# Side-chain changes in a minibinder against dTTP/UTP pyrophosphatase

The target is dTTP/UTP pyrophosphatase from Gammaproteobacteria.

Target sequence: MANLILASSSARRKELLEQVGLSFDIFSPDVDESVRADESIDAYVKRLAEAKAQAVLTQCPNATVIAADTSLSLDGQIIGKPESKQHAFEIWTALSGRQHHVFSGVCVANAKQVKSRVVTTVVYLQHLSHADMEKYWATGEPVGKAGGYAIQGYAAQFIPAITGSYSNVVGLPLYETLQLLAEFQN

Starting binder sequence: SERERRIRELRRRIRELFAELAARAAAVSPELAAQHPAPTAEDATLEEFLDTQDFLLDRFAPRHPEFRREQQALFQEIGDALMEFIEALQ

Predicted complex (target, then binder):
Amino acid sequence: MANLILASSSARRKELLEQVGLSFDIFSPDVDESVRADESIDAYVKRLAEAKAQAVLTQCPNATVIAADTSLSLDGQIIGKPESKQHAFEIWTALSGRQHHVFSGVCVANAKQVKSRVVTTVVYLQHLSHADMEKYWATGEPVGKAGGYAIQGYAAQFIPAITGSYSNVVGLPLYETLQLLAEFQN
Amino acid sequence: SERERRIRELRRRIRELFAELAARAAAVSPELAAQHPAPTAEDATLEEFLDTQDFLLDRFAPRHPEFRREQQALFQEIGDALMEFIEALQ
């Protein structure tokens, strides 16, 4: 597909798309990522994916744009990135021995059409001891990660199962993204 | 200001730590290490640092488990410095 742009600087998203043989440019838009009052998580990730795609189209009107936004949810609340070691331990204590949800909005757009999907995956985290948390923090992996973990890394040992899309948990639901892209190949 | 000075000092320290780790990675596998060079700019961003850490931890280290073990202290030092940088930017 000619003139394809990924609207994200995420190395994980870049690598997922490269894994399936796509070639693209990267343009990371600066959009307001604030959650709106009473906005559901599915509406939020969809809106951000669409906003990112539109921001890139404004700059590159002849492009086909892939954009995404990913958020973790526990008990209806968005779980963000750790702001400190203590915050990471609080996040992991909340997730320990429970299921949580990963929501991604994915958008493919060009000048003529905008197509979006919301993808949800359930992730089960084993019970984590304090020693598990100390060892995991020491790896450096949790820094900069929503929920304080990366399923593709050290934390894989703590995740006995998922229901849904593995690539969604990594950061971009490949199956759904490629289905949307197929609609733009005319 | 004191905050601005701390941010500059943390950025410099993080660049130096990544330069050291990247050089050690290149000694093990120069071809794989070259796929994601460490940031060298004086204004390197948090995002660039996090991308470099993701590469080294998630793509490089699993292919070289001896490297992961030998450099554990440096990986931890980088993680701690990145957290301080995140806090200072807030």

All structures and effects on binding described here come from computation rather than experiment.

## 1. p.Leu57Phe

With p.Leu57Phe, in the binder's third helix, the variant ranks about level with the starting design, which remains the running best. Leucine lies against target Gly140 and Glu141, whereas phenylalanine keeps only Gly140. Elsewhere, gains such as a salt bridge from binder Asp58 to target Lys145 accompany lost contacts with target Val143 and Pro82, so the larger ring seems to bring no net benefit.

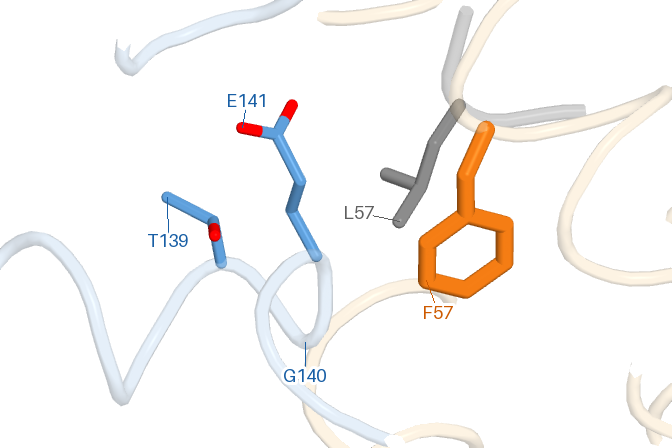
The p.Leu57Phe change beside target Thr139, Gly140 and Glu141, with the old side chain gray, the new one orange and target residues blue. Dashes in these pictures mark polar contacts in a single prediction; a bond that most other predictions lack is treated as absent in the text.

## 2. p.Gln53His/p.Leu56Phe/p.Arg68Met

The variant p.Gln53His/p.Leu56Phe/p.Arg68Met is predicted to bind more tightly and becomes the running best. In helix 3, binder Gln53 hydrogen-bonds to the backbone of target Gly140, while His53 instead rests against target Val143. Position 56 has no lasting contact before or after, and in helix 4, Met68 gives up arginine's contact with target Thr139.

Among the surrounding shifts, binder Leu82 reaches target Val143 as Leu50 leaves it, and binder Leu50 and Ile86 meet target Lys81. Better cover of the nonpolar valine may help, but this comparison cannot divide the credit among the changes.

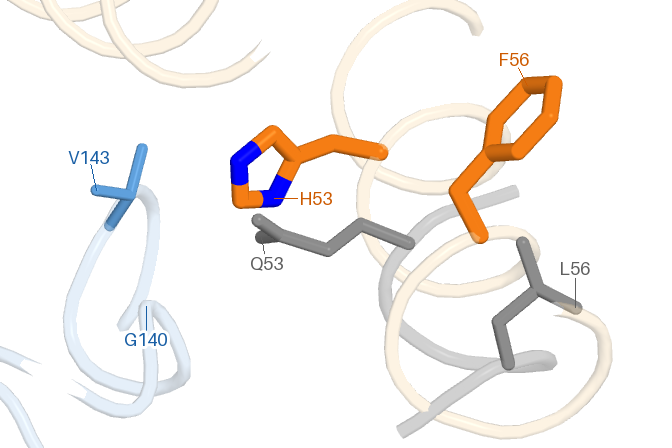
The p.Gln53His/p.Leu56Phe changes with target Gly140 and Val143.

## 3. p.Met83Ile

The modelled interaction gets stronger with p.Met83Ile, in helix 4, and the change is carried forward. Methionine touches target Glu83, Ser84 and Trp137; isoleucine keeps Glu83 and Trp137 and exchanges Ser84 for Val143. Binder Leu50 also moves from target Lys81 back to Val143, and binder Gln90 meets target Glu83. A branched, less flexible side chain plausibly sits more steadily on the hydrophobic surface formed by Trp137 and Val143.

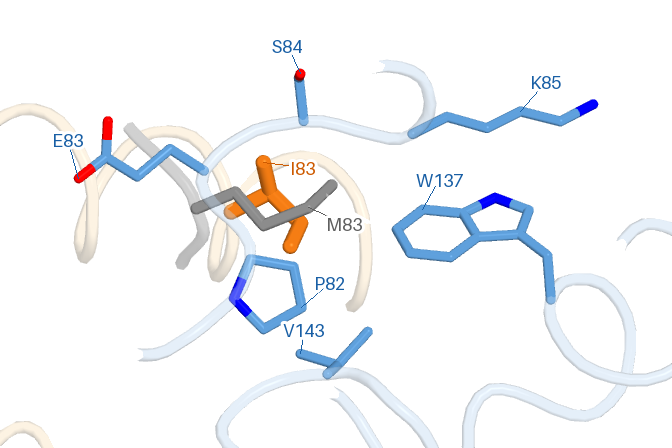
The p.Met83Ile change among target Pro82, Glu83, Ser84, Trp137 and Val143.

## 4. p.Gln76Arg/p.Gln90Ser

The pair p.Gln76Arg/p.Gln90Ser comes out ahead in the prediction, and both changes are kept. Binder position 76, in helix 4, holds no persistent contact as either residue. At the binder's C-terminus, Gln90 simply leans on target Glu83, whereas Ser90 forms a hydrogen bond to it. A hydroxyl is a good partner for a carboxylate, making this the likelier explanation, although an indirect contribution from Arg76 cannot be excluded.

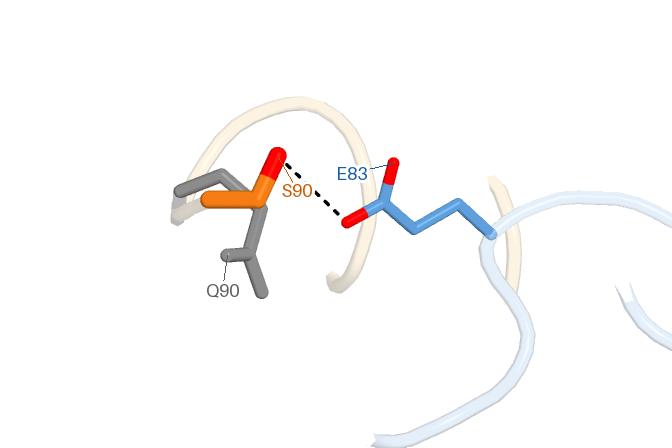
The p.Gln90Ser change next to target Glu83.

## 5. p.Asp54Glu

With p.Asp54Glu, in helix 3, the variant ranks far lower and is set aside. Binder Asp54 forms salt bridges with target Arg12 and Lys145, linking separate stretches of the target chain. The glutamate variant cannot be placed reliably on the target, so its contacts are unknown. Because the change preserves the charge and adds just one methylene group, the site appears to need a carboxylate at a particular distance from the helix.

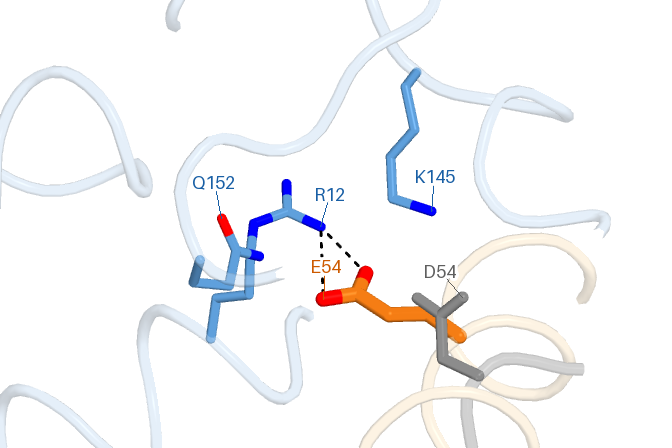
The p.Asp54Glu change with target Arg12, Lys145 and Gln152.

## 6. p.Glu47Thr

The p.Glu47Thr variant is predicted to bind much more weakly, leaving the running best unchanged. From helix 3, binder Glu47 lies along a target loop, hydrogen-bonding to Ser9 and to the backbone of Ser10. Threonine keeps no stable hold on the target, and binder Leu50 also loses target Val143. Threonine is probably too short to reach the loop, and it lacks the carboxylate that accepts hydrogen bonds so readily.

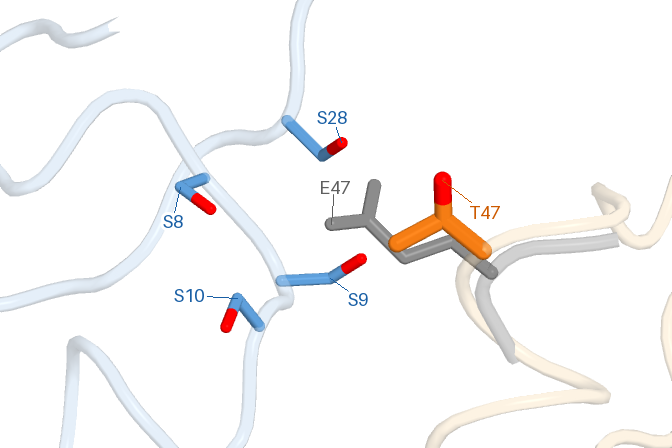
The p.Glu47Thr change near target Ser8, Ser9, Ser10 and Ser28.

## 7. p.Asp54Glu/p.Ala73Glu/p.Ser90Gln

The combination p.Asp54Glu/p.Ala73Glu/p.Ser90Gln comes out far behind in the prediction and is not retained. In the running best, binder Asp54 pairs with target Arg12 and Lys145, binder Ser90 bonds to target Glu83, and Ala73 in helix 4 has no regular partner. No dependable bound arrangement emerges for the variant. Since p.Asp54Glu alone has the same effect, it could account for the loss, and little can be learned about the other changes.

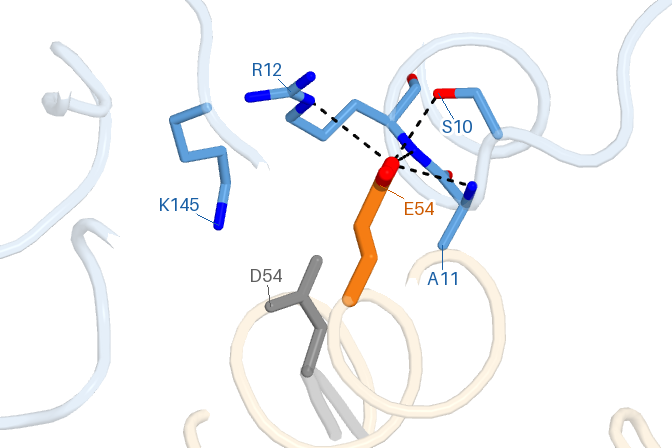
The p.Asp54Glu change beside target Ser10, Ala11, Arg12 and Lys145.

## 8. p.Glu47Asp/p.Ile83Met

Under p.Glu47Asp/p.Ile83Met the modelled interaction gets much weaker, and neither change is kept. Binder Asp47 only grazes target Ser9, where glutamate bonds to both Ser9 and Ser10. Binder Met83 retains target Glu83, Ser84 and Trp137 but lacks the contacts with Pro82 and Val143 that isoleucine makes in the running best. Binder Leu50 loses Val143 too. The shorter acid and the poorer hydrophobic fit may both contribute, in unknown proportions.

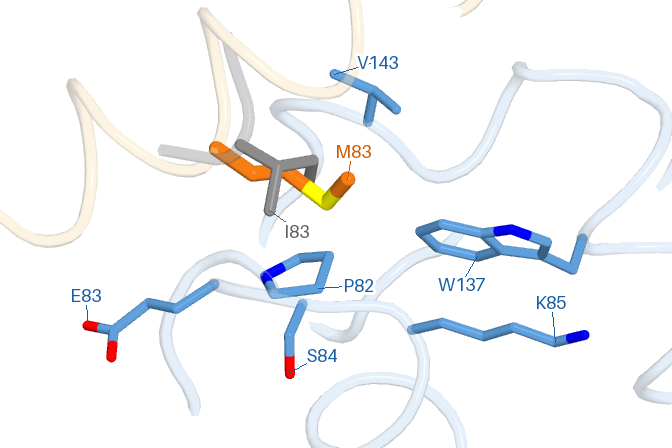
The p.Ile83Met change among target Pro82, Glu83, Ser84, Trp137 and Val143.

## 9. p.Met68Arg

Restoring the starting residue through p.Met68Arg makes the design rank far lower, so methionine stays. Binder Met68 has no sustained target contact, and arginine merely brushes target Ala138 and Thr139. Further away, binder Asp58 approaches the similarly charged target Glu141, while binder Ile83 and Ile86 lose target Pro82 and Lys81, respectively. The reversal suggests that Met68 contributes to the gain in variant 2, but the local contacts do not explain so large an effect.

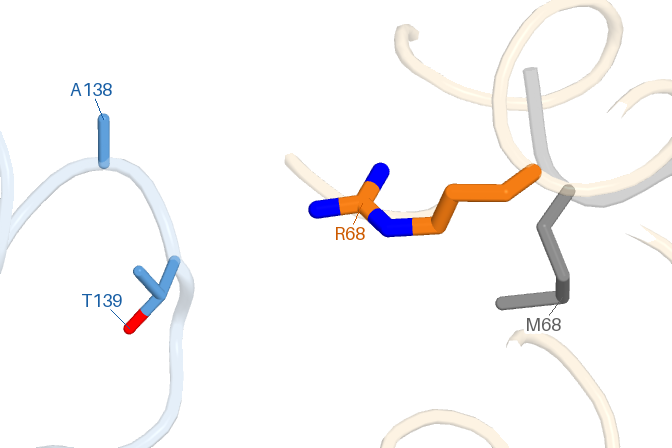
The p.Met68Arg change with target Ala138 and Thr139.

## 10. p.Asp54Pro

A binder carrying p.Asp54Pro is predicted to bind far more weakly, and the running best stands. Proline has no charge with which to replace the salt bridges to target Arg12 and Lys145, and the model finds no convincing complex. Proline also lacks a backbone amide hydrogen, so it may distort helix 3 as well.

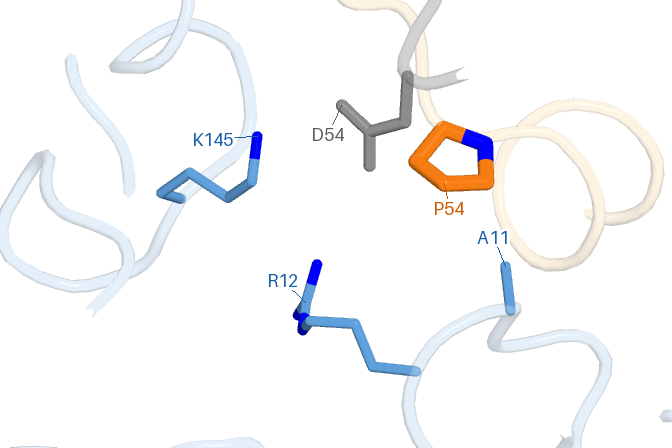
The p.Asp54Pro variant overlaid on the earlier design's pose, with target Ala11, Arg12 and Lys145.

## 11. p.Leu50Val

With p.Leu50Val, in helix 3, the variant ranks higher and becomes the running best. Leucine contacts target Val143 and Gly144, while valine touches only Gly144. Binder Leu46 now meets target Lys81, and binder Ile86 shifts from that lysine to target Glu83.

Glycine leaves the target backbone exposed, and a smaller side chain may settle against it more easily. The contacts explain the gain only partly, since some packing on target Ser9 and Pro82 is lost and binder Asp58 moves near the acidic target Glu141.

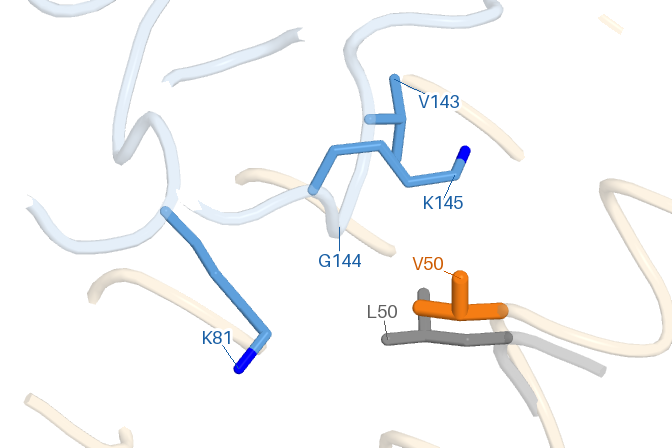
The p.Leu50Val change beside target Lys81, Val143, Gly144 and Lys145.

## 12. p.Glu47Ala/p.Asp54Asn/p.Arg59Phe

The variant p.Glu47Ala/p.Asp54Asn/p.Arg59Phe falls far behind in the prediction and is discarded. Its position on the target is unresolved. All the changes lie in helix 3: Ala47 cannot make glutamate's hydrogen bond to target Ser9, Asn54 lacks the charge that pairs with target Arg12 and Lys145, and Phe59 replaces an arginine that only skims target Glu15. Removing the acids is the probable cause, though no single change is isolated.

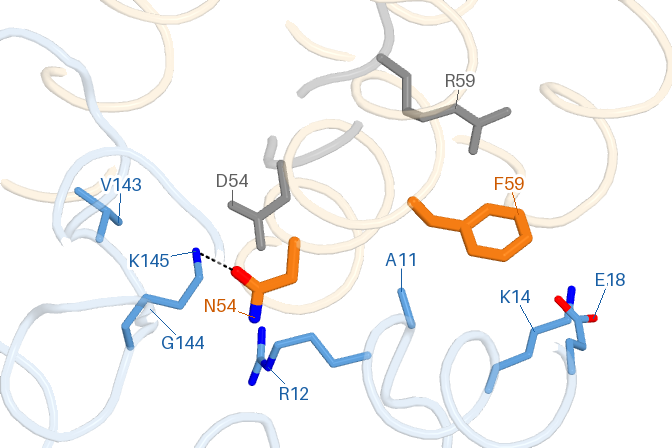
The p.Asp54Asn/p.Arg59Phe changes with target residues including Arg12, Lys14, Glu18 and Lys145.

## 13. p.Ser90Gln

The modelled interaction gets weaker with p.Ser90Gln, so serine is retained. Glutamine still touches target Glu83 but loses the hydrogen bond, and renewed packing of binder Glu47 against target Ser9 does not compensate. This reversal isolates position 90 and supports the inference that the short hydroxyl side chain contributes to the gain in variant 4.

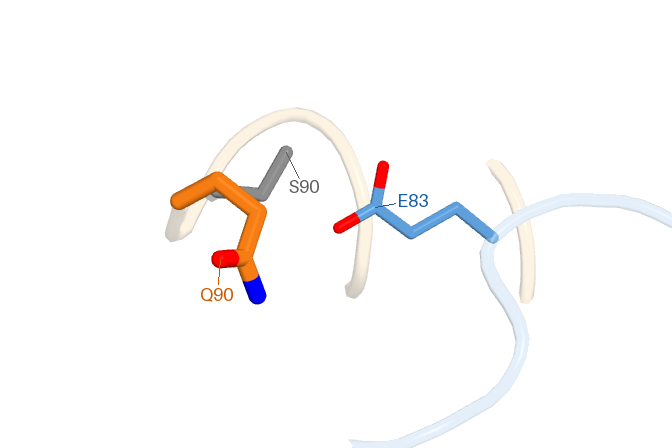
The p.Ser90Gln change next to target Glu83.

## 14. p.Glu47Tyr/p.Ile83Val

Together, p.Glu47Tyr/p.Ile83Val rank far below the running best and are dropped. The variant yields no trustworthy binding geometry, so only the original contacts offer clues. A bulky tyrosine may fit poorly where binder Glu47 meets target Ser9 and Ser10, and valine offers less surface than binder Ile83 to target Glu83, Trp137 and Val143. Either change, or both, could be responsible.

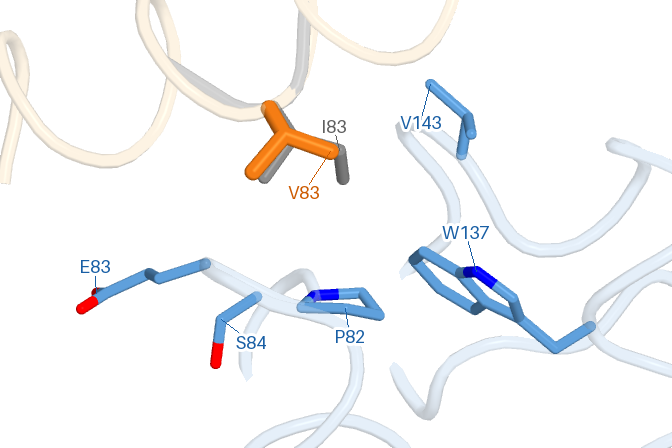
The p.Ile83Val change near target Glu83, Trp137 and Val143, with the variant superimposed on the earlier design's pose.

## 15. p.Gly79Lys/p.Ile86Ser

Much weaker binding is predicted for p.Gly79Lys/p.Ile86Ser, both in helix 4, and neither is carried forward. In the running best, binder Gly79 lies just within reach of target Val143, and binder Ile86 rests on target Glu83. Lysine might crowd the valine and serine might leave a gap, but the variant cannot be positioned with enough certainty to tell.

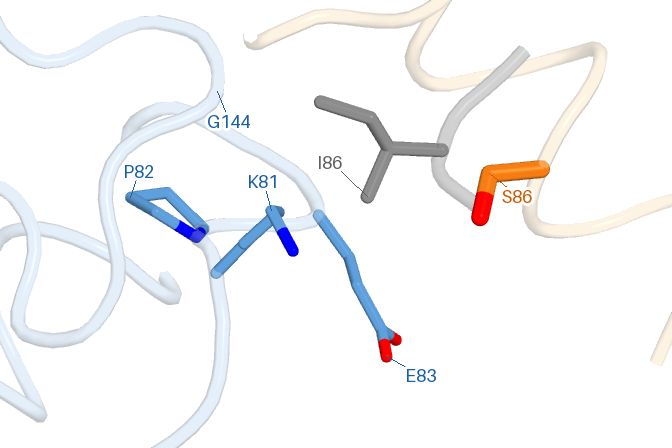
The p.Ile86Ser change near target Lys81, Pro82 and Glu83, with the variant placed in the earlier design's pose.

## 16. p.Glu47Ser

The p.Glu47Ser variant comes out behind in the prediction, and glutamate remains. Binder Glu47 hydrogen-bonds to target Ser9 and lies against Ser10, whereas serine makes only glancing contact with either. As with threonine and aspartate, a polar group seems insufficient when the side chain is too short to deliver it to the loop.

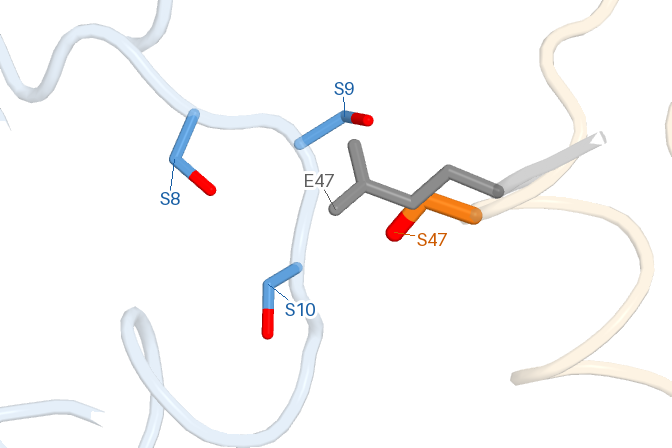
The p.Glu47Ser change beside target Ser8, Ser9 and Ser10.

## 17. p.Leu57Lys

With p.Leu57Lys the design ranks lower, so leucine is kept. Lysine preserves leucine's contact with target Gly140 and adds one with Glu141, and binder Asp58 no longer sits close to that glutamate. These contacts look favorable and do not explain the result. No salt bridge to Glu141 appears, however, so the lysine may lose some hydration without gaining a charge partner.

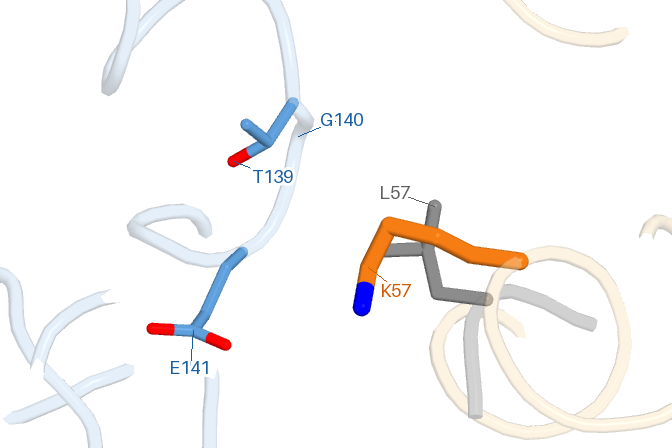
The p.Leu57Lys change with target Thr139, Gly140 and Glu141.

## 18. p.Leu46Ala/p.Leu82Phe/p.Ile83Val

The modelled interaction becomes far weaker with p.Leu46Ala/p.Leu82Phe/p.Ile83Val, and the running best is unchanged. Beforehand, binder Leu46 contacts target Lys81, binder Leu82 contacts target Val143, and binder Ile83 spans target Glu83, Trp137 and Val143. Afterwards, no well-defined complex is predicted. Shrinking some side chains while enlarging another plausibly spoils the hydrophobic fit. As in variant 14, p.Ile83Val is accompanied by other alterations, so its own effect is unknown.

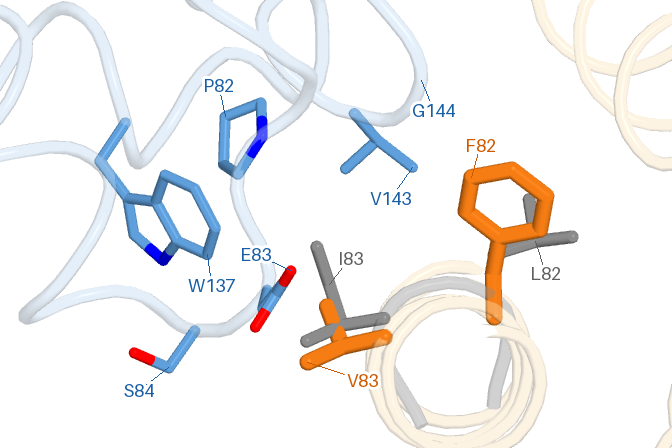
The p.Leu82Phe/p.Ile83Val changes near target Glu83, Trp137 and Val143, with the variant overlaid on the earlier design's pose.

## The final design and what the predictions favor

The best design overall is variant 11, which ranks far above the starting binder and has a confidently predicted interface. It carries p.Leu50Val/p.Gln53His/p.Leu56Phe/p.Arg68Met/p.Gln76Arg/p.Met83Ile/p.Gln90Ser.

Final binder sequence: SERERRIRELRRRIRELFAELAARAAAVSPELAAQHPAPTAEDATLEEFVDTHDFFLDRFAPRHPEFMREQQALFREIGDALIEFIEALS

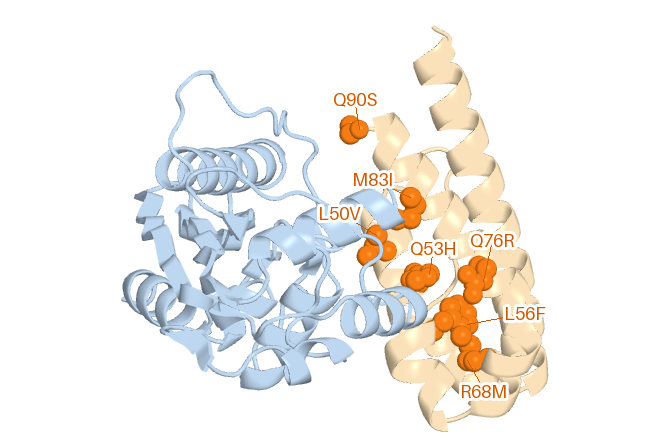
The whole final complex, with the target pale blue, the binder pale orange and side chains that differ from the start shown as orange spheres.

The predictions favor acids of specific lengths on binder helix 3. Position 54 calls for a short aspartate between target Arg12 and Lys145, and position 47 for a longer glutamate that reaches target Ser9 and Ser10. Binder Asp51 also engages target Arg12 and the backbone of Ala11, although no variant tests it.

Beside these acids, the favored surface is compact and largely nonpolar: binder Val50 against target Gly144, binder Leu57 against target Gly140, and binder Ile83 against target Trp137 and Val143. Binder Leu46, His53, Leu82 and Ile86 extend this surface, but none is changed on its own. At the edges, the predictions prefer serine to glutamine at position 90, where it hydrogen-bonds to target Glu83, and strongly prefer methionine to arginine at position 68 despite its lack of steady contact.

The changes to avoid, on this computed evidence, are lengthening or removing the acid at binder position 54, shortening the side chain at 47, and placing lysine at 57 or arginine at 68. Across the interface, the predictions favor a side chain of suitable reach and shape over one that merely keeps the charge or touches more of the target.